Client: The methionine at the very tip of the target's N-terminus stands out, a hydrophobic side chain on a loop beside a mostly helical site. The target is large ribosomal subunit protein uL29 from Pseudomonadota: MMKIEDLKKKTDSELKDLLLQNKREKLNLRIQKVNGQLESPAQVRKARKLVARIKTLMHQKHQEAKV

The starting binder is this nanobody: QVQLVESGGGPVEAGGSLRLSCAASGRTFSLIKMAWFRQAPGKEREFLSVLIAIIDSTSIADSVKGRFTMSRDPAKITVYLQMNGLKPEDTAVYYCAADSRLGLFRYSSPELYDDWGQGTQVTVSS

This is the structural model for those sequences.
Amino acid sequence: MMKIEDLKKKTDSELKDLLLQNKREKLNLRIQKVNGQLESPAQVRKARKLVARIKTLMHQKHQEAKV
Amino acid sequence: QVQLVESGGGPVEAGGSLRLSCAASGRTFSLIKMAWFRQAPGKEREFLSVLIAIIDSTSIADSVKGRFTMSRDPAKITVYLQMNGLKPEDTAVYYCAADSRLGLFRYSSPELYDDWGQGTQVTVSS
């Protein structure tokens, strides 16, 4: 299964695609108005931390590419 | 392309316990979610539990919370469903499912999973 360490090995393009997948799922939840399929508050917090980590990695890789 | 194989189903008396296993093979390194579902006769597939390893999270459906527990083997791509206090209404085909998309906010609908096992029958007698 994918681990946090595996994110560090991904390219900027791959990380962008991961964020896009998650954004689509979040949008689909709003559009579909899915009742009884709510995320737990603890899991939402963990998911937000992962998204922030991916964005940080993309920023770091972008800075490295400028060298 | 992940292959999933469920095992550990069978007949059990009410009040009994079973532990289901799902072994994953193939492109397992890209997996984001592994989940358990069940389908009783004449009903739609019901979400039971999900594991999202990258955020160190498991979730159990309210209908089975306190009786069912999901776990994993850290050395293998294998997940378990420990089922205690089984009732006749738990009679169903139990499915393992897996997905590689980063969708952390939706995990309880069957259409969210690309890879499915063939299922294992659990039959709980009175």
């Amino acid at each position: 299964m994918m681990k946090i360490e595996d994110l560090k090995k991904k390219t900027d393009s791959e990380l962008k695609d991961l964020l896009l997948q998650n954004k689509r799922e979040k949008l689909n939840l709003r559009i579909q108005k899915v009742n009884g399929q709510l995320e737990s508050p603890a899991q939402v917090r963990k998911a937000r931390k992962l998204v922030a980590r991916i964005k940080t990695l993309m920023h770091q890789k972008h800075q490295e590419a400028k060298v | 392309q992940v292959q999933l194989v469920e095992s550990g189903g069978g007949p059990v008396e009410a009040g009994g316990s079973l532990r289901l296993s799902c072994a994953a093979s193939g492109r397992t390194f890209s997996l984001i979610k592994m989940a358990w579902f069940r389908q009783a006769p004449g009903k739609e597939r019901e979400f039971l539990s999900v594991l999202i390893a990258i955020i160190d999270s498991t979730s159990i459906a309210d209908s089975v919370k306190g009786r069912f527990t999901m776990s994993r083997d850290p050395a293998k791509i294998t997940v378990y469903l420990q089922m205690n206090g089984l009732k006749p209404e738990d009679t169903a085909v139990y499915y393992c499912a897996a997905d590689s998309r980063l969708g952390l906010f939706r995990y309880s609908s069957p259409e969210l999973y690309d890879d499915w096992g063939q299922g294992t029958q659990v039959t709980v007698s009175s």

How do they meet?

Consultant: These structures and outcomes are all model predictions, so experiments could show something different. Numbering runs sequentially along each chain, without an antibody scheme. The binder's CDR1 holds target M1 and M2, CDR2 reaches from there to target K46 and L50, and CDR3 lies across the helices carrying target N22 and A47.

Client: What does I52P/I55F do to the binder?

Consultant: Predicted affinity decreases. In CDR2, I52 only grazes target Q43, while I55 rests against target K46 and L50. The mutant has no reliable pose, so its contacts are unknown. Proline may constrain the loop, or phenylalanine may fit poorly.

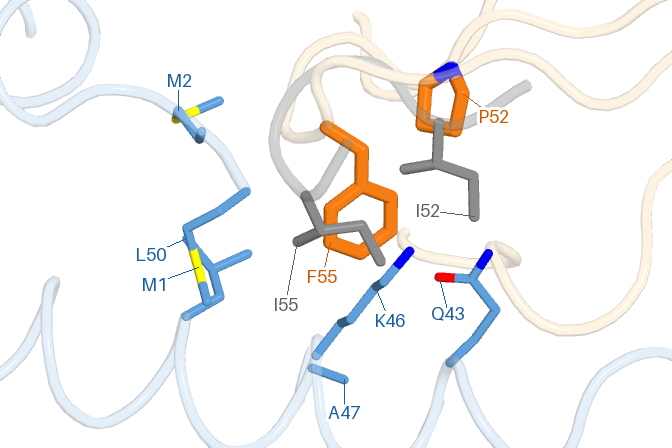
Binder I52P/I55F with target Q43, K46 and L50, showing old side chains in gray, new ones in orange and target residues in blue. Only one of the repeated predictions is pictured each time, with dashes for its possible hydrogen bonds; some don't hold up in repeat predictions, and the text doesn't count them.

Client: And T28W/L104E/R106W?

Consultant: It lowers predicted affinity, with no dependable placement. CDR1's T28 bonds to target M1 through the backbone. In CDR3, glutamate brings charge where L104 meets nonpolar target A47 and L50, and tryptophan cannot reproduce R106's salt bridge to target E25. Either could be costly.

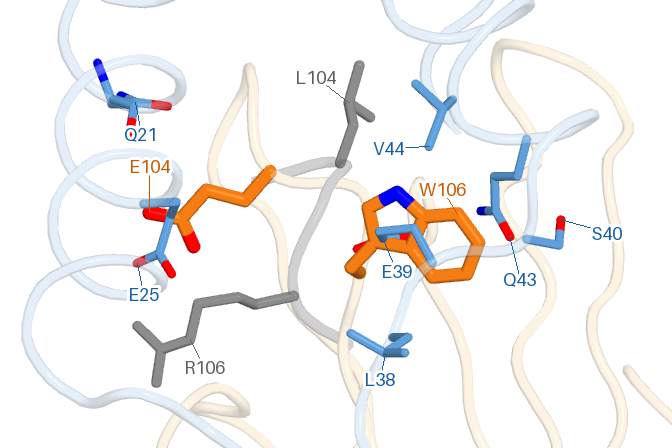
Binder L104E/R106W, overlaid on the earlier pose, with target Q21, E25 and Q43.

Client: What about I55D/R106Q?

Consultant: Predicted affinity falls, and the binding mode is uncertain. The mutant puts an acid where I55 touches target K46 and L50, and removes the positive charge facing target E25. Their effects cannot be separated here.

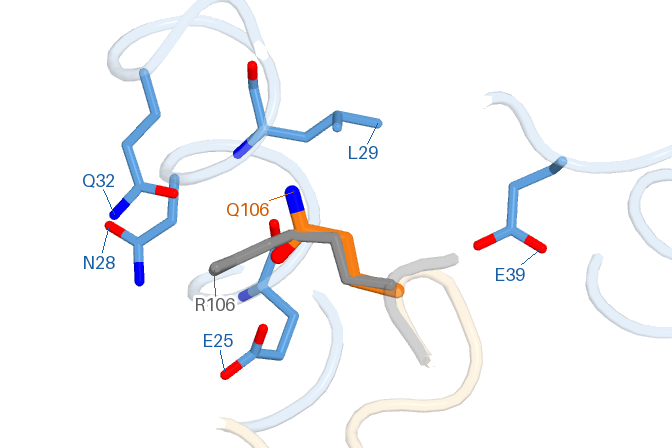
Binder R106Q, overlaid on the earlier pose, with target E25, L29 and Q32.

Client: How does F29T/L51F/R101S fare?

Consultant: Predicted affinity decreases, without a clear pose. Binder F29 makes a backbone hydrogen bond to target M2, and CDR3's R101 merely brushes target Q21. CDR2's L51 sits against target M1, which a larger ring might crowd.

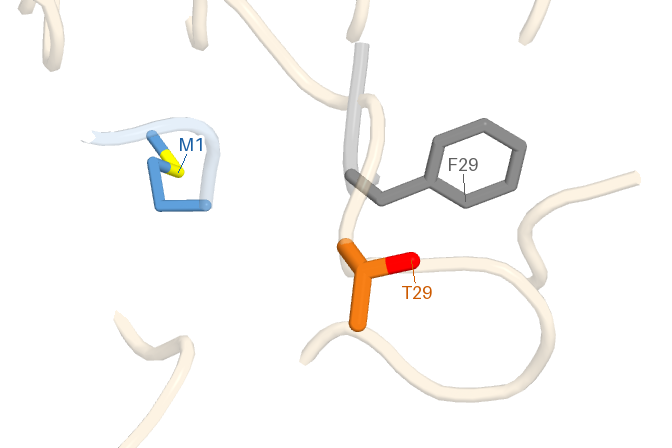
Binder F29T with target M1.

Client: And I55L/R101Y?

Consultant: This pair reduces predicted affinity. Leucine keeps a hydrophobic side chain at the position facing target L50, and binder R101 has little contact to lose. With no trustworthy new pose, the contacts don't explain the result.

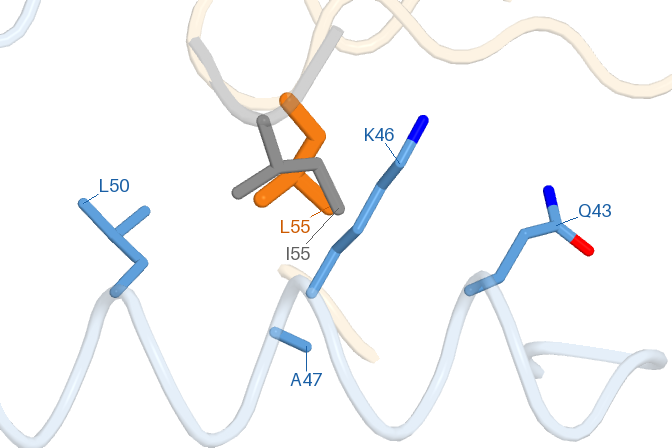
Binder I55L with target K46, A47 and L50.

Client: What happens with D56G/Y107L?

Consultant: Predicted affinity drops, and the placement is unresolved. Glycine may loosen CDR2 where D56's backbone bonds to target K46. In CDR3, Y107 lies against target E39 and Q43 and hydrogen-bonds to the latter; leucine has neither its ring nor its hydroxyl.

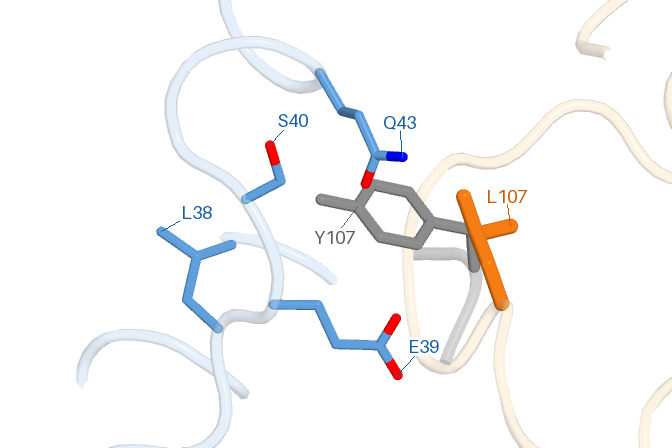
Binder Y107L with target E39, S40 and Q43.

Client: And I54L/I55D/L102Q?

Consultant: Predicted affinity increases greatly, making this the best design so far. Binder L54 keeps isoleucine's contacts with target M2, K3, L7 and L50, adding I4 and a backbone hydrogen bond to M2. Binder D55 still touches target L50, while binder A53 gains a backbone bond, and D56 a salt bridge, to target K3.

In CDR3, Q102 gives up leucine's packing and backbone bonds around target N22, and R106 loses its hydrogen bond to target Q32. A closer fit around the target's N-terminus plausibly outweighs those losses, though no single replacement can take the credit. All three carry forward.

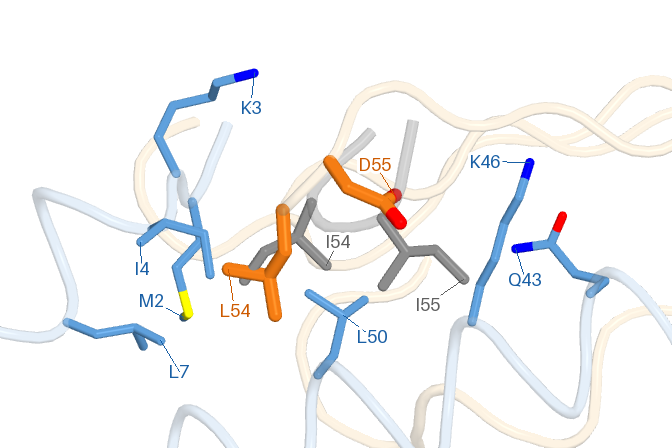
Binder I54L/I55D with target M2, K3, I4, L7 and L50.

Client: On that background, what does L31N/S57Q do?

Consultant: Predicted affinity falls sharply, leaving no credible pose. CDR1's L31 covers target M1, a job poorly suited to polar asparagine. CDR2's S57 hydrogen-bonds to target Q43, and glutamine may be too long for that spacing.

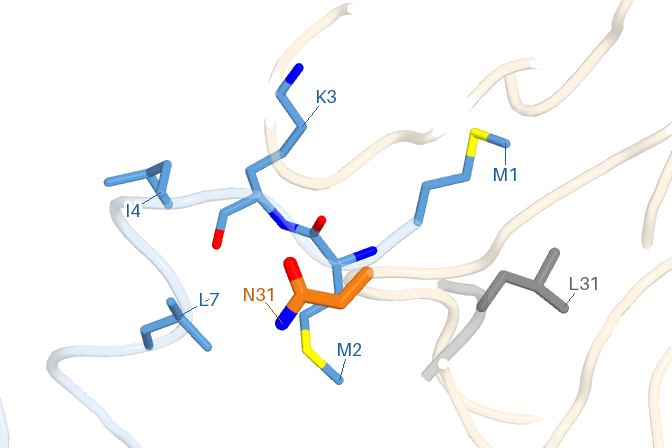
Binder L31N, overlaid on the earlier pose, with target M1, M2 and K3.

Client: And L54I/Q102L/Y107G?

Consultant: There is a large decrease in predicted affinity, and the pose is uncertain. Two replacements restore starting residues, perhaps undoing the N-terminal fit. Glycine also removes the ring lying against target E39 and Q43, so this doesn't test the reversions alone.

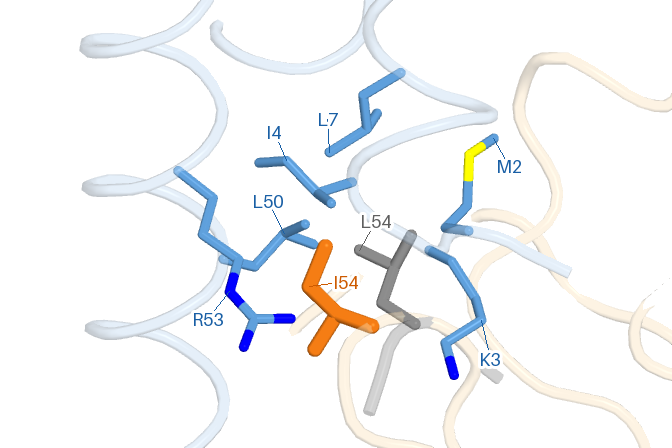
Binder L54I with target M2, I4, L7 and L50.

Client: What about F105D/Y107P?

Consultant: Predicted affinity drops steeply, with no settled placement. CDR3's F105 nestles between helices, among target K26, L29, V44, A47 and V51, where burying aspartate would probably be costly. Proline could also disturb the backbone bond from binder Y107 to target E39.

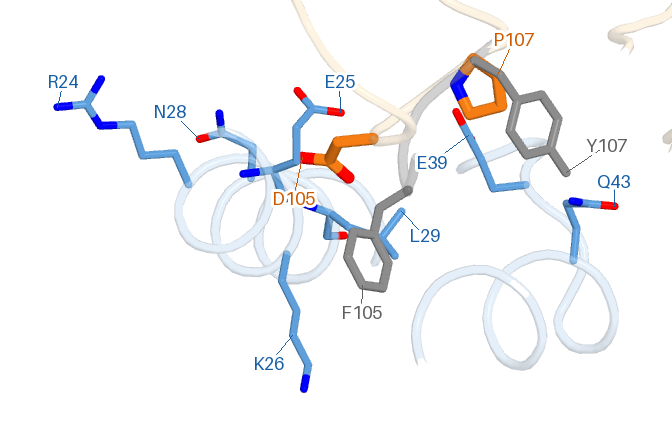
Binder F105D/Y107P, overlaid on the earlier pose, with target K26, L29, E39 and Q43.

Client: And R106Y/Y107H?

Consultant: It greatly reduces predicted affinity. No reliable structure emerges, but tyrosine lacks the charge that pairs binder R106 with target E25. Histidine may not reproduce the hydrogen bond from binder Y107 to the backbone of target S40.

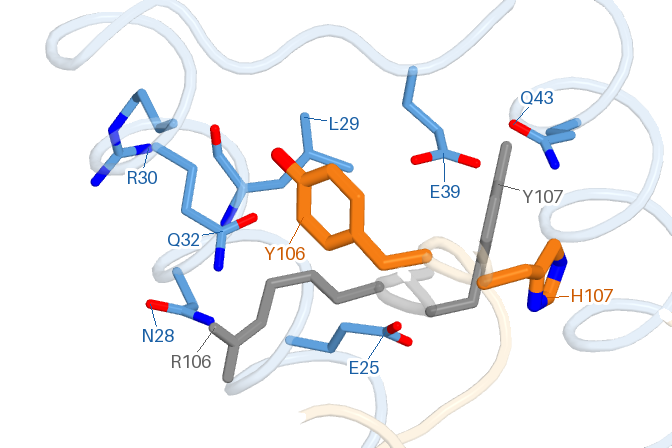
Binder R106Y/Y107H with target E25, L29, E39 and Q43.

Client: How does I52F/Y107V compare?

Consultant: Predicted affinity is much lower, and the new contacts are undefined. Phenylalanine adds bulk where binder I52 only skims target Q43 and L50. Valine probably cannot span target E39 and Q43 as tyrosine does.

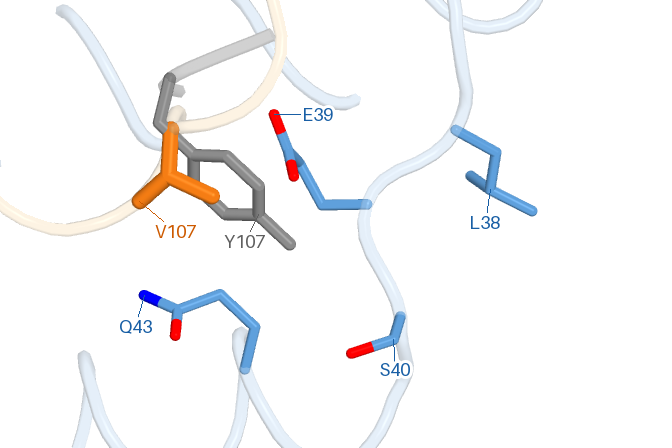
Binder Y107V with target E39, S40 and Q43.

Client: And D55E/S59R?

Consultant: Predicted affinity decreases markedly, without a dependable pose. In CDR2, D55 rests on target L50 and S59 on target Q43. Both replacements lengthen side chains already touching the helix, so crowding is a possible cause.

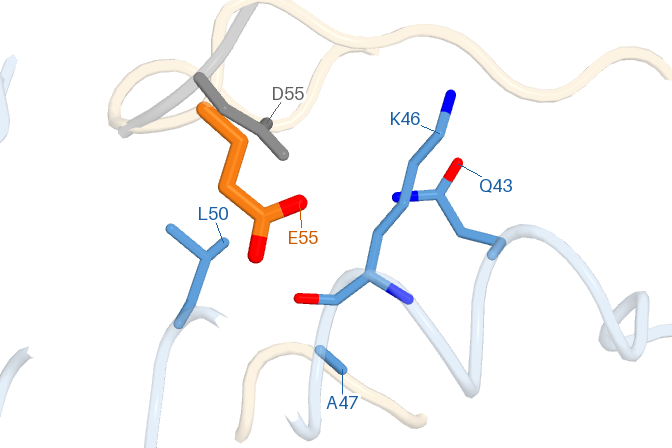
Binder D55E, overlaid on the earlier pose, with target Q43, K46 and L50.

Client: What does L54A/R101G/L104I give?

Consultant: A large loss of predicted affinity, and no clear placement. Alanine removes most of the side chain that reaches target I4, L7 and L50. Glycine at the lightly contacting binder position 101 may loosen CDR3, and isoleucine shifts the branching beside target N22, A47 and L50.

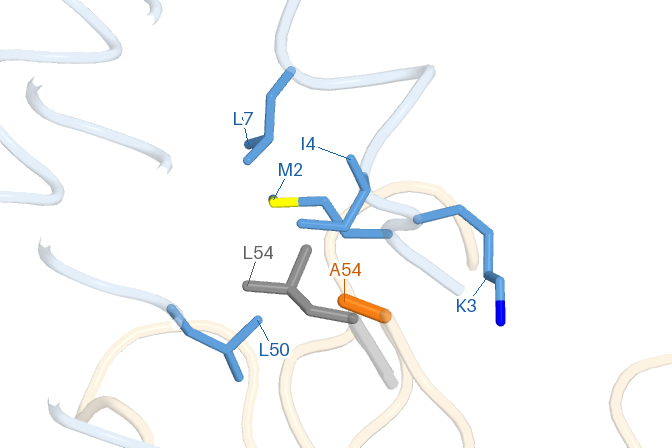
Binder L54A, overlaid on the earlier pose, with target I4, L7 and L50.

Client: And L54I/F105V?

Consultant: Predicted affinity falls a long way, and the pose is unresolved. Both positions stay hydrophobic, which suggests shape matters. Isoleucine may lose leucine's fit against target I4, and valine would fill less of the space between target L29 and A47.

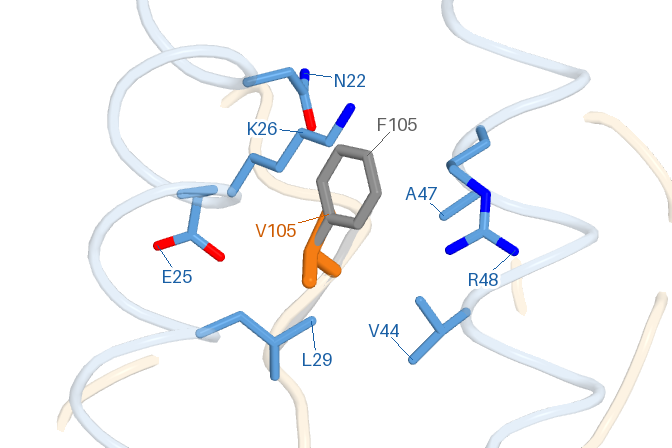
Binder F105V, overlaid on the earlier pose, with target K26, L29, V44 and A47.

Client: What about F29S/L31I?

Consultant: Predicted affinity increases, and this becomes the best design so far. Binder S29, like the phenylalanine it replaces, only brushes the target's N-terminus. Binder I31 keeps the packing against target M1 and the backbone bond to M2. Elsewhere, binder S59 trades packing for a hydrogen bond with target Q43. These small shifts don't clearly explain the gain.

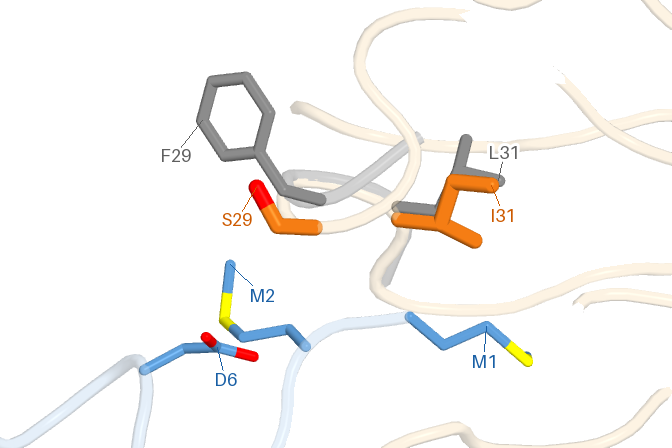
Binder F29S/L31I with target M1, M2 and D6.

Client: From there, what does S29R/S109R do?

Consultant: It raises predicted affinity, so both replacements are kept. Binder R29 forms a backbone hydrogen bond with target M2, although its charge sits near the similarly positive target K9. In CDR3, R109 reaches target Q32, whereas serine has no steady contact. Either new interaction could account for the increase.

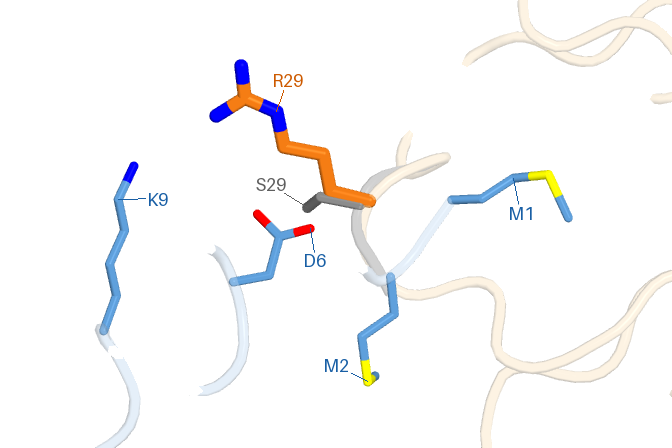
Binder S29R with target M1, M2, D6 and K9.

Client: And R29T/Y107I?

Consultant: Predicted affinity decreases strongly. Binder T29 loses the backbone bond to target M2. Binder I107 keeps the backbone bond to target E39 and contact with Q43, but loses the packing against E39 and the bond to S40. Binder F47 and L51 also come away from target L38 and M1, respectively. New contacts, including those between binder L54 and target M2, apparently don't compensate.

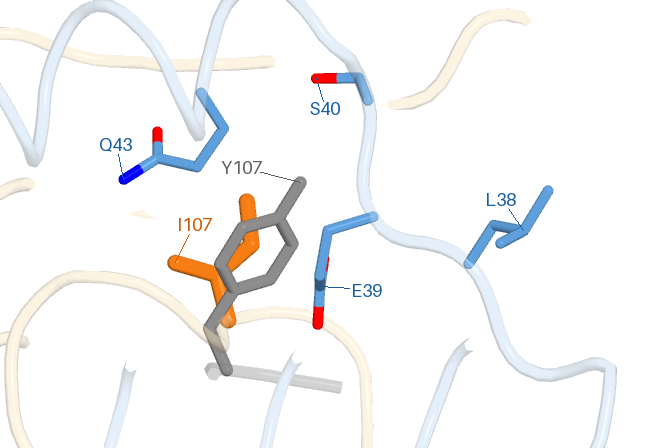
Binder Y107I with target L38, E39, S40 and Q43.

Client: How does I52A/L104W fare?

Consultant: Predicted affinity drops sharply, with no trustworthy pose. Tryptophan may be too large for binder L104's place against target N22, A47 and L50. Binder I52 hardly meets the target, though trimming it could alter CDR2's shape.

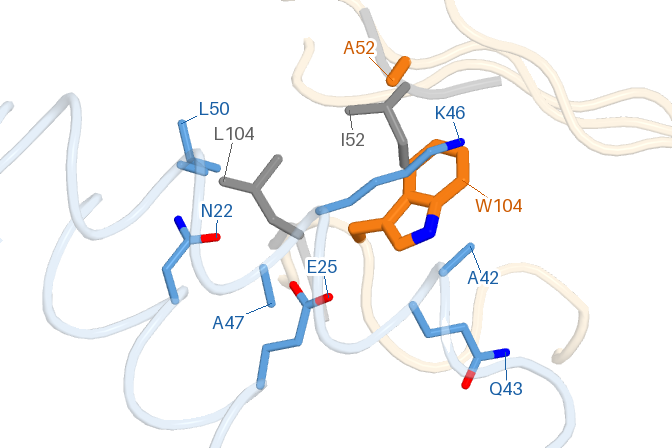
Binder I52A/L104W with target N22, Q43, A47 and L50.

Client: Which design is best overall?

Consultant: The one carrying F29R/L31I/I54L/I55D/L102Q/S109R relative to the start. Its predicted affinity is far higher, and its interface is modelled with confidence: QVQLVESGGGPVEAGGSLRLSCAASGRTRSIIKMAWFRQAPGKEREFLSVLIALDDSTSIADSVKGRFTMSRDPAKITVYLQMNGLKPEDTAVYYCAADSRQGLFRYSRPELYDDWGQGTQVTVSS

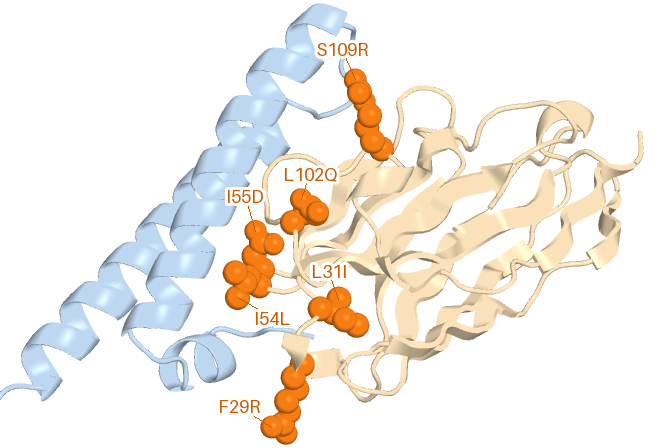
The whole final complex, with the target pale blue, the binder pale orange and side chains that differ from the start as orange spheres.

Client: So what does this target want from a binder?

Consultant: The predictions favor holding both its N-terminus and its helices. Hydrophobic binder residues I31, I32, M34 and L51 surround target M1 and M2, supported by backbone hydrogen bonds from binder positions 28, 29 and 31. Leucine at binder 54 fits against target I4, L7 and L50, and an acid at binder 56 pairs with target K3. Small polar residues at binder 57 and 59 suit target Q43.

In CDR3, they favor leucine at 104 against target A47 and L50, phenylalanine at 105 between the helices, arginine at 106 opposite target E25, and tyrosine at 107 beside target E39, S40 and Q43. Arginine at binder 109 extends the contact to target Q32.

They disfavor mutants that put charge at binder 104 or 105, shrink 54 or 105, neutralize 106, lengthen 57 or 59, or replace Y107. Every mutant combines replacements, so each of these preferences remains an inference.